# A nanobody against a nucleotidyl transferase domain

A phenylalanine near the start of a helix stood out at this site on a polymerase nucleotidyl transferase domain-containing protein from candidate-phyla bacteria. With a neighbouring leucine and valine, it formed a hydrophobic patch against the side of a 125-residue nanobody. All structures and binding effects here were computed, so they are plausible estimates rather than measurements.

Target sequence: MTVQDKLKTEKAREIIRGGNLTYVGMFGSFAKGLQNKKSDVDILFNYNKDKKFSLFDMVDIQEQFEELLGRKVDFVPINGIKKEIKEEVLNSVIDIYGQR

Starting nanobody: QVQLVESGGGSVQAGGSLRLSCAASGNTDSLSSMGWFRQGPGKEREGVASINIEDGTTYYTDSVKGRFTISQDNAKNTIYLQMNSLKPEDTAMYFCAGVAFLPPDEDPKSPLGYWGRGTQVTVSS

Structure prediction before any mutation:
Amino acid sequence: MTVQDKLKTEKAREIIRGGNLTYVGMFGSFAKGLQNKKSDVDILFNYNKDKKFSLFDMVDIQEQFEELLGRKVDFVPINGIKKEIKEEVLNSVIDIYGQR
Amino acid sequence: QVQLVESGGGSVQAGGSLRLSCAASGNTDSLSSMGWFRQGPGKEREGVASINIEDGTTYYTDSVKGRFTISQDNAKNTIYLQMNSLKPEDTAMYFCAGVAFLPPDEDPKSPLGYWGRGTQVTVSS
């Protein structure tokens, strides 16, 4: 299974649901088809603003995605992208779950 | 890059207090949140306290509420964890962690890629 396929599994949906995530996308080398066996998976996310979401949640969810994918994961909130690169990231992102 | 260095750990009797510091250096303007995690003997790492650097919002795990206080000194790029009424259950290696914005013109790296080496806290009966 590809990384993209793994992100669409029920296991991935459980991570998304448990983390109160409202959006998940894949960007970086995997979104551009430039990945190799050692590439990190770059995941862009948003979350339900009405719920608590802290550094604790970010660490926990990142580790769950790493376990699911068997690779290092960069788990990046959509508002954590510097303005200078935001358009480039959003133009290449592959939407996996939800709306930005 | 950002480097995080913890200090202030040590041994103390139950009921005592300690204050941990985590000093950030390097490209610290990129930090958005910082916090403390701990790992006790034979236990999984757990979050303890965190602070949003931009708006000062704090979070605590239930077992430390009312006893621990996280704070920041923006002029020194440092956060603190004041630990009062310490219990033997608080014995752990305490790690500082930080989240940063993605830097321009570099390969994306995890915002949670900044961890200190840890400082030991031991609370005896």
């Amino acid at each position: 299974m590809t990384v993209q396929d793994k992100l669409k599994t029920e296991k991935a949906r459980e991570i998304i649901r448990g983390g109160n995530l409202t959006y998940v996308g894949m960007f970086g080398s995997f979104a551009k088809g430039l990945q190799n066996k050692k590439s990190d998976v770059d995941i862009l996310f948003n979350y339900n603003k009405d719920k608590k979401f802290s550094l604790f949640d970010m660490v926990d969810i990142q580790e769950q995605f790493e376990e699911l994918l068997g690779r290092k994961v960069d788990f990046v909130p959509i508002n954590g992208i510097k303005k200078e690169i935001k358009e480039e990231v959003l133009n290449s992102v592959i939407d996996i779950y939800g709306q930005r | 890059q950002v480097q995080l260095v913890e200090s202030g750990g040590g041994s103390v009797q139950a009921g005592g207090s300690l204050r941990l510091s985590c000093a950030a250096s390097g490209n610290t303007d990129s930090l958005s949140s910082m916090g403390w995690f701990r790992q006790g003997p034979g236990k999984e790492r757990e979050g303890v306290a965190s602070i949003n650097i931009e708006d000062g919002t704090t979070y605590y795990t239930d077992s430390v509420k009312g006893r621990f206080t996280i704070s920041q000194d923006n002029a020194k790029n440092t956060i603190y964890l004041q630990m009062n009424s310490l219990k033997p259950e608080d014995t752990a290696m305490y790690f500082c962690a930080g989240v940063a914005f993605l830097p321009p013109d570099e390969d994306p790296k995890s915002p949670l890629g900044y961890w200190g080496r840890g400082t030991q806290v031991t609370v005896s009966s």

Numbering runs sequentially along each chain, not by an antibody scheme, and every mutation was in the binder. The phenylalanine was target F56, and its patch was covered by binder framework residues F37 and W115, together with S50 in CDR2. Binder R45 paired with target E63, while CDR3 reached from the helix across target V76 to the loop around G80.

## CDR3 along the target's helix and loop

The first design carried G113I, at a CDR3 glycine with no lasting target contact. With this mutation, the binder's predicted affinity rose. The isoleucine lay against target M58 and V59, probably burying hydrophobic surface that glycine could not cover. Although a backbone hydrogen bond from binder S110 to target D74 disappeared, G113I was kept.

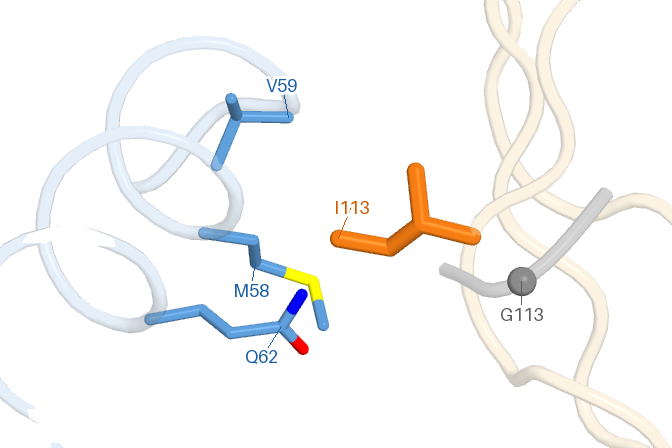
G113I beside target M58, V59 and Q62, with the old side chain gray, the new one orange and target residues blue. Only one of the repeated predictions is pictured each time, with dashes for its possible hydrogen bonds; the description keeps to bonds found in a majority of the models.

Next came L102Y and P103N. In the running best, L102 no longer held a steady contact, and P103 rested on target K82. Following these mutations, the modelled complex showed improved binding, and both were carried forward. Y102 met target F27, V76 and I85 and made a backbone hydrogen bond with G80, while N103 only grazed K82. The aromatic ring may have seated the loop, or removing proline may have let it settle.

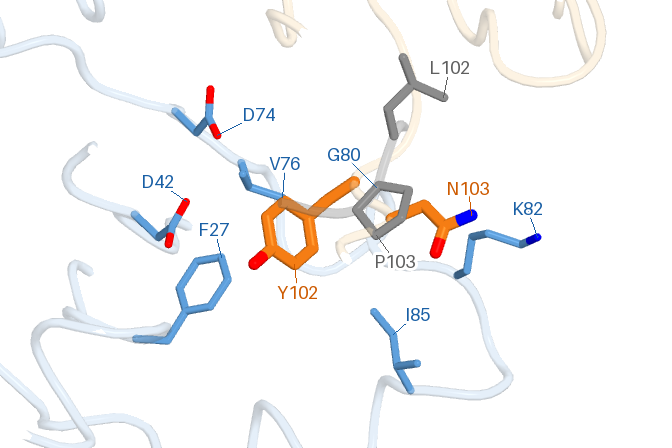
L102Y and P103N near target F27, V76, G80, K82 and I85, with the old binder laid onto the new pose.

## CDR2 and the hydrophobic patch

S50P was combined with I113L. The serine had touched target L55 and F56, and the isoleucine V59. After these mutations, the binder was predicted to bind more loosely, and neither was kept. P50 traded target L55 for S54, while L113 still reached V59. Proline may have strained the CDR2 backbone, but this design could not separate the two effects.

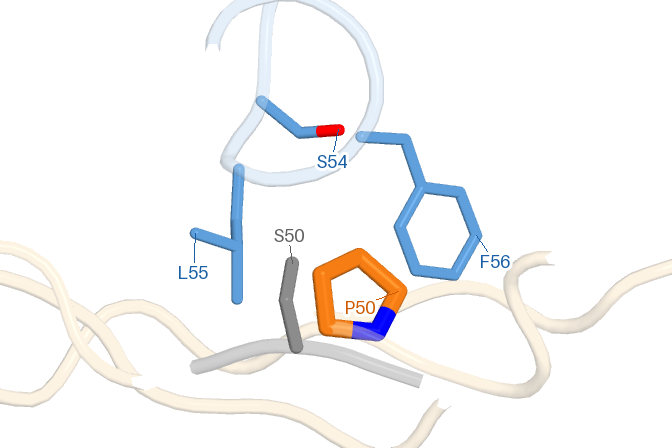
S50P beside target S54, L55 and F56.

## Around target K82 and I85

D105T replaced a CDR3 aspartate that only brushed target I85. The target was expected to be bound about as well as by the running best, which stayed in place. T105 found no steady partner, suggesting that this side chain contributed little.

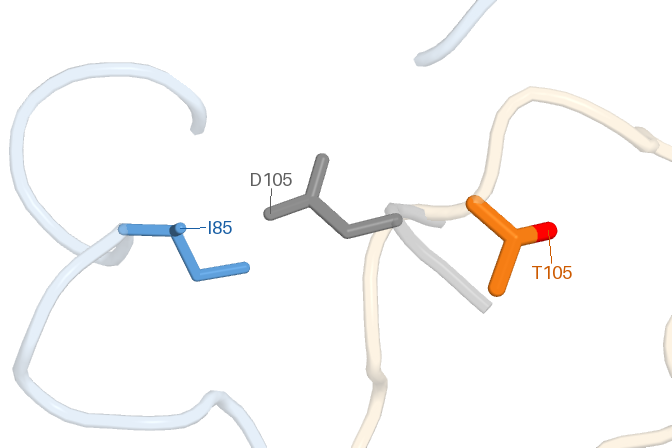
D105T beside target I85.

N103Y enlarged a residue at the fringe of target K82. With the binder modified in this way, computed affinity held roughly steady. Both Y103 and binder F101 now leaned on K82, but the added contact brought no evident gain, perhaps because a flexible lysine offers little surface to bury. N103 was retained.

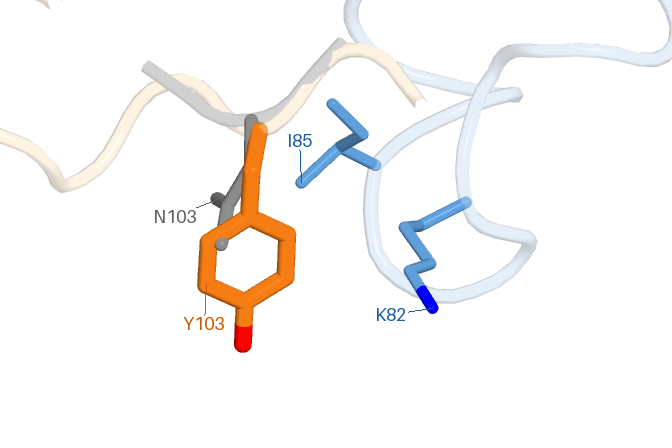
N103Y beside target K82 and I85.

S30D changed a CDR1 serine without a regular partner, and P104F a CDR3 proline lying on target I85. Following the pair, the complex showed better predicted binding, and this became the running best. D30 formed a salt bridge with target K82, and F104 spread over I85, E88 and V89. Binder Y102 also gained hydrogen bonds to target D42 and the K82 backbone. Charge pairing, broader packing or both could have accounted for the gain.

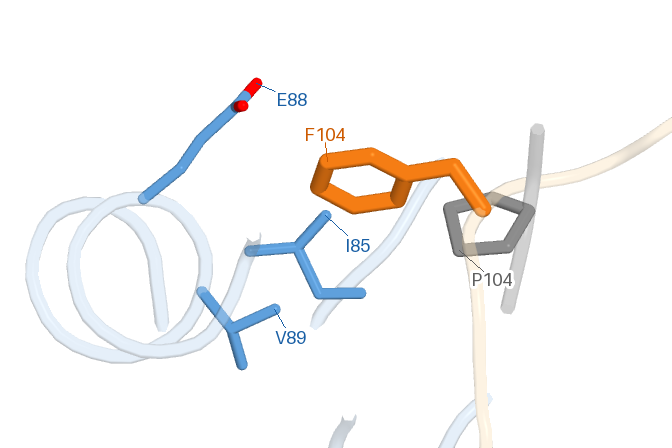
P104F beside target I85, E88 and V89.

S33A altered a CDR1 residue with no stable contact, alongside N103S, where the asparagine now rested on target K82. Afterwards the binder was predicted to bind much as before, and the pair was set aside. A33 remained unengaged and S103 still met K82, consistent with a tolerant position 103.

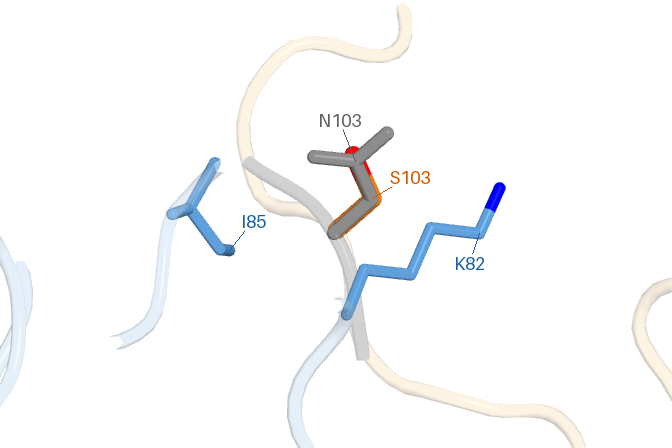
N103S beside target K82 and I85.

## CDR3 at target F27, D42 and V76

F101W and Y102V were made together. F101 had lain on target G80 and K82. Y102 had touched target F27, V76 and I85 and hydrogen-bonded to D42 and the backbones of G80 and K82. Following these mutations, the target was expected to be bound far worse than by the running best. W101 extended along target N79 to K82, but V102 kept only V76 and the G80 backbone bond. Valine was probably too short to stand in for tyrosine, though tryptophan may have shared the blame.

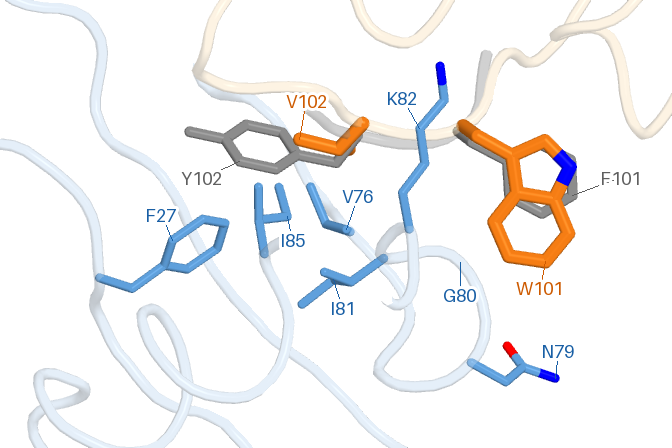
F101W and Y102V near target F27, V76, N79, G80, K82 and I85.

Y102H changed that same tyrosine alone, starting again from its full set of contacts. With this mutation, modelled affinity fell. H102 merely skimmed target D74 and K82, and binder F101 and N103 both slipped off K82. A smaller, more polar ring apparently could not cover the hydrophobic surface and also reach target D42.

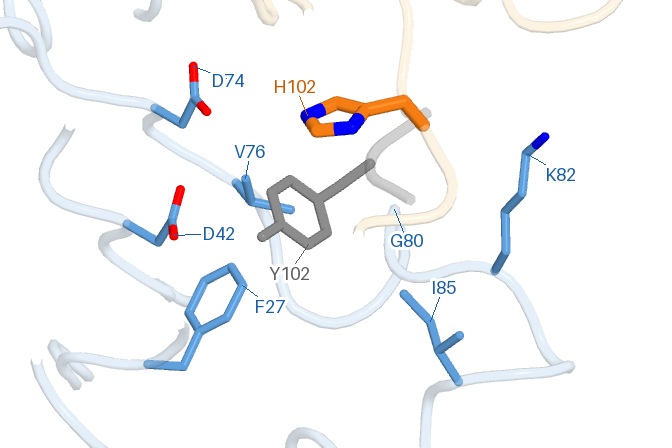
Y102H among target F27, D42, D74, V76 and K82.

V99I, at a valine touching target L55 and M58, accompanied Y102T, at the tyrosine spanning F27, D42, V76 and I85. The resulting complex showed severely impaired binding in the prediction. I99 preserved the valine's contacts, whereas T102 was left with a faint touch on target I85, making loss of the ring the likelier cause. None of these replacements for Y102 was carried forward.

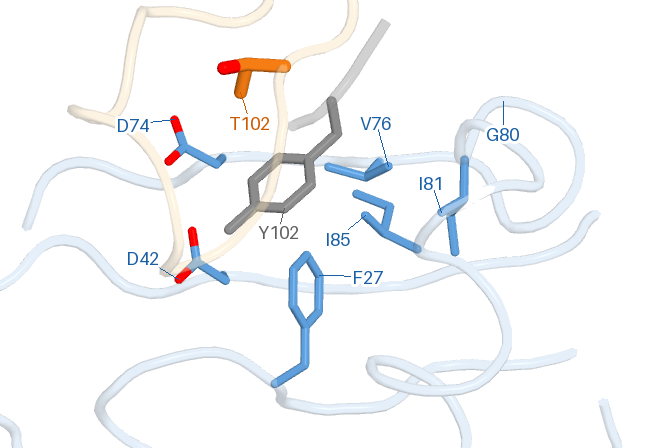
Y102T among target F27, D42, V76 and I85.

## The target's acidic strands and their surroundings

A97Y and L112V changed opposite ends of CDR3. A97 had scarcely reached target L55, and L112 had lain along D74, F75 and V76. After these mutations, the binder was expected to bind far more loosely, and the design was dropped. No reliable pose emerged, so contacts could not explain the result. Crowding by tyrosine in an alanine's space was one possibility.

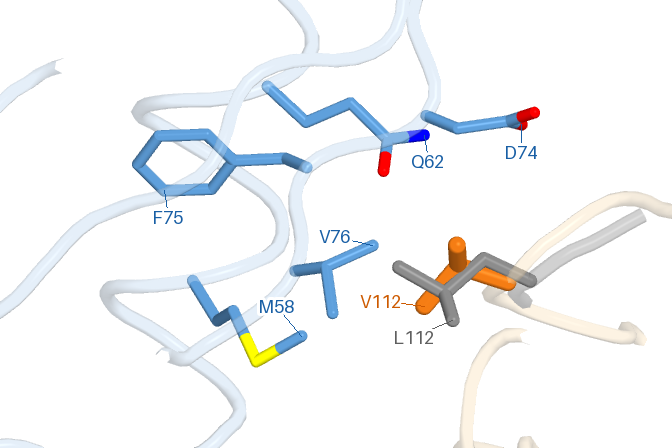
L112V with target M58, Q62, D74, F75 and V76.

V99I returned with L112D, altering the valine on target L55 and M58 and the leucine on the D74 to V76 strand. The target was predicted to be held far less well than by the running best, which stood. I99 again kept its contacts. D112 hydrogen-bonded to the target F75 backbone but placed a negative charge beside D74, and binder Y102 lost target D42. Repulsion probably outweighed the new bond.

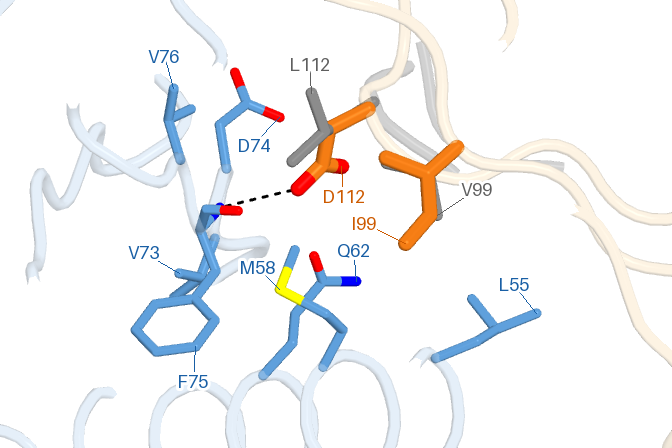
L112D and V99I near target L55, M58, D74, F75 and V76.

K109I was paired with I113D. K109 had formed salt bridges with target D40, D42 and D74, while I113 had rested on V59. With these mutations, computed affinity fell steeply, and both were discarded. I109 had no steady partner, D113 turned to a salt bridge with target K72, and binder Y102 lost D42. Removing a positive charge from the acidic cluster and a hydrophobic group from the helix could each have been costly.

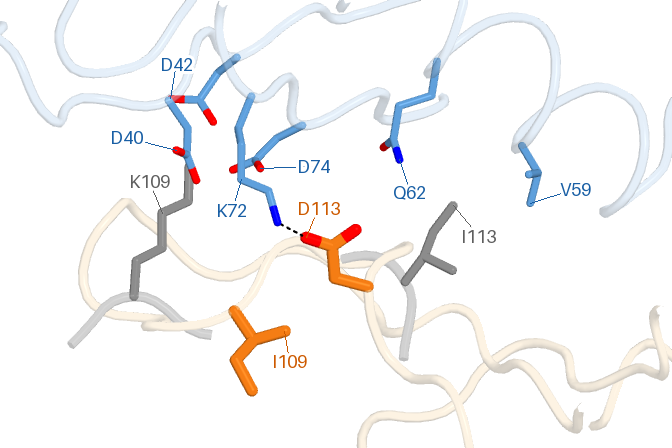
K109I and I113D near target D40, D42, V59, K72 and D74.

Y59M changed a CDR2 tyrosine on target K52 and S54, and Y102R the tyrosine linking D42 with F27, V76 and I85. Following the pair, the modelled complex showed much weaker binding, and neither was kept. M59 shifted to target S54 and F56. R102 formed salt bridges with D42 and D74 but gave up the packing and backbone bonds. Complementary charge seemed a poor substitute for these, although Y59M may also have mattered.

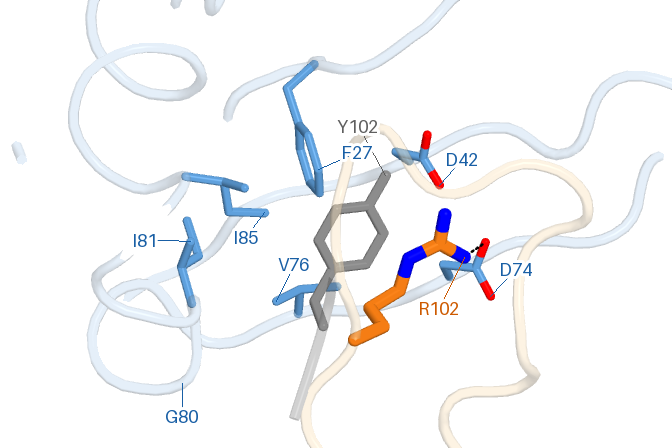
Y102R among target F27, D42, D74, V76 and I85.

F101Q and L112P followed, at the phenylalanine on target G80 and K82 and the leucine along D74 to V76. After these mutations, the binder was predicted to bind tighter, and it became the running best. Both new residues kept those contacts, and Q101 added a hydrogen bond to the target N79 backbone. Binder Y102 gained a bond to target D74 while leaving I85, and binder F104 reached F27. Glutamine may have suited the exposed backbone and proline may have stiffened CDR3, but neither was tested alone.

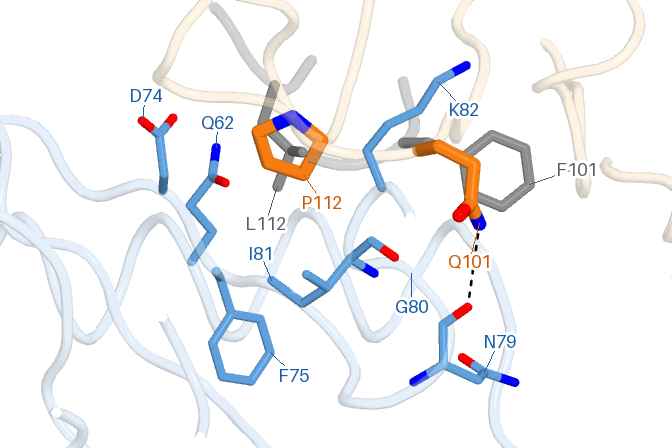
F101Q and L112P near target D74, F75, N79, G80 and K82.

## The CDRs across the target's helix and loops

N103D and I113L altered the residues lying on target K82 and on M58 and V59, respectively. The target was expected to be bound about as well as by the running best, so the pair was not adopted. Both positions kept their partners, though binder Y102 lost its hydrogen bond to target D74. Leucine thus seemed acceptable at 113, which pointed to S50P as the likelier problem in the earlier pairing.

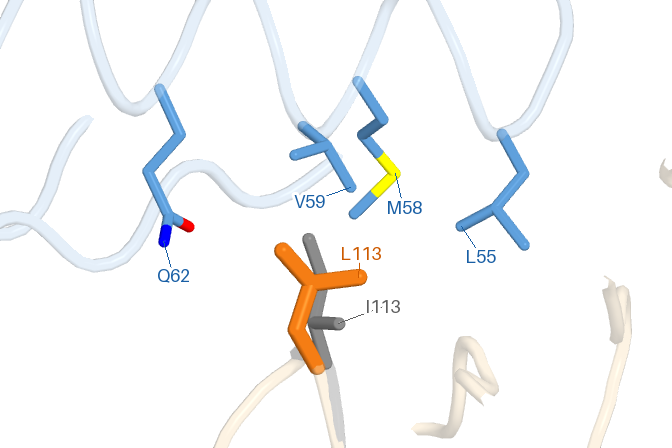
I113L beside target L55, M58, V59 and Q62.

G35L, at a CDR1 glycine just within reach of target L55, came with Y102W. The tyrosine had touched target F27 and V76 and bonded to D42, D74 and the loop backbone. With these mutations, predicted affinity dropped sharply, and the design was discarded. The binder could not be placed with confidence, so overcrowding by either larger side chain remained a guess.

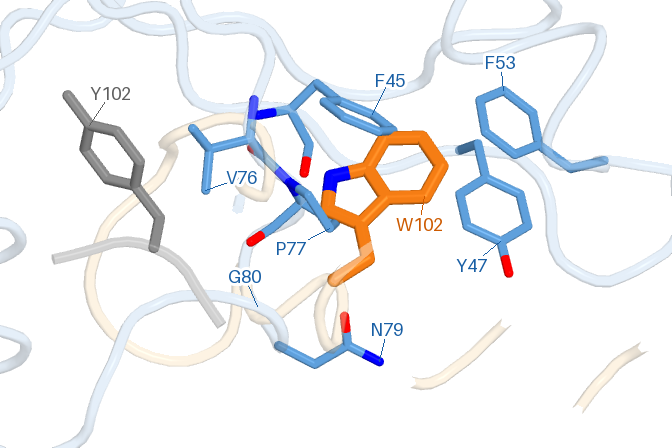
Y102W, with the variant laid onto the earlier design's pose, near target F45, Y47, F53, V76 and P77.

G35P changed the same glycine near target L55, and Y59R the tyrosine on K52 and S54. Following them, computed binding was greatly impaired, and the running best stood. Again there was no trustworthy pose to interpret. Proline might have distorted the nanobody's fold, or arginine might have been repelled by target K52.

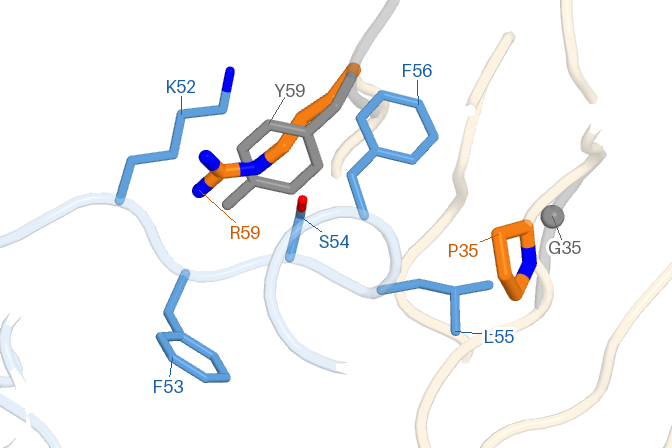
G35P and Y59R, with the variant laid onto the earlier design's pose, near target K52, S54, L55 and F56.

P111R replaced a CDR3 proline in marginal contact with target D74. After this mutation, the binder was expected to bind about as before, and proline was retained. R111 made salt bridges with target D40 and D74 but also approached K72, whose like charge may have cancelled the benefit.

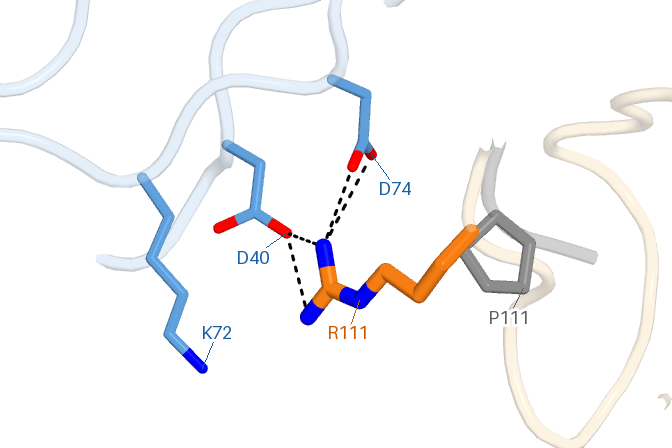
P111R beside target D40, K72 and D74.

## The whole interface

The best design overall carried S30D, F101Q, L102Y, P103N, P104F, L112P and G113I. It was predicted to bind far better than the starting nanobody, with a confidently modelled interface.

Final nanobody: QVQLVESGGGSVQAGGSLRLSCAASGNTDDLSSMGWFRQGPGKEREGVASINIEDGTTYYTDSVKGRFTISQDNAKNTIYLQMNSLKPEDTAMYFCAGVAQYNFDEDPKSPPIYWGRGTQVTVSS

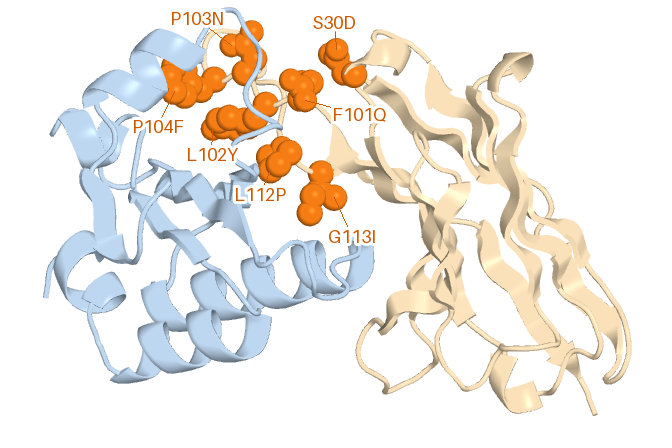
The final complex, with the target pale blue, the binder pale orange and side chains that differ from the start as orange spheres.

The predictions favored hydrophobic cover for the target helix from L55 to V59, supplied by binder F37, V99, W115 and an isoleucine or leucine at 113. At binder 102 they favored tyrosine, whose ring could lie on target F27 and V76 while its hydroxyl reached D42 and D74 and its backbone paired with G80 and K82. The best design also had glutamine at 101 for the target's loop backbone, phenylalanine at 104 for I85 and V89, and proline at 112 for the strand, though each arrived with another mutation. Complementary charges surrounded this core, with binder D30 at target K82, R45 at E63, and K109 at D40 and D74.

The predictions disfavored every design that replaced Y102, put aspartate at 112 or 113, removed K109, enlarged G35 or A97, or put proline at 50. Of these, only Y102H was tested alone. The substitutions tried at binder 33, 105 and 111, and those replacing N103, made little difference. New salt bridges alone did not ensure better predicted binding, and the favored designs kept the hydrophobic packing and backbone hydrogen bonds in place.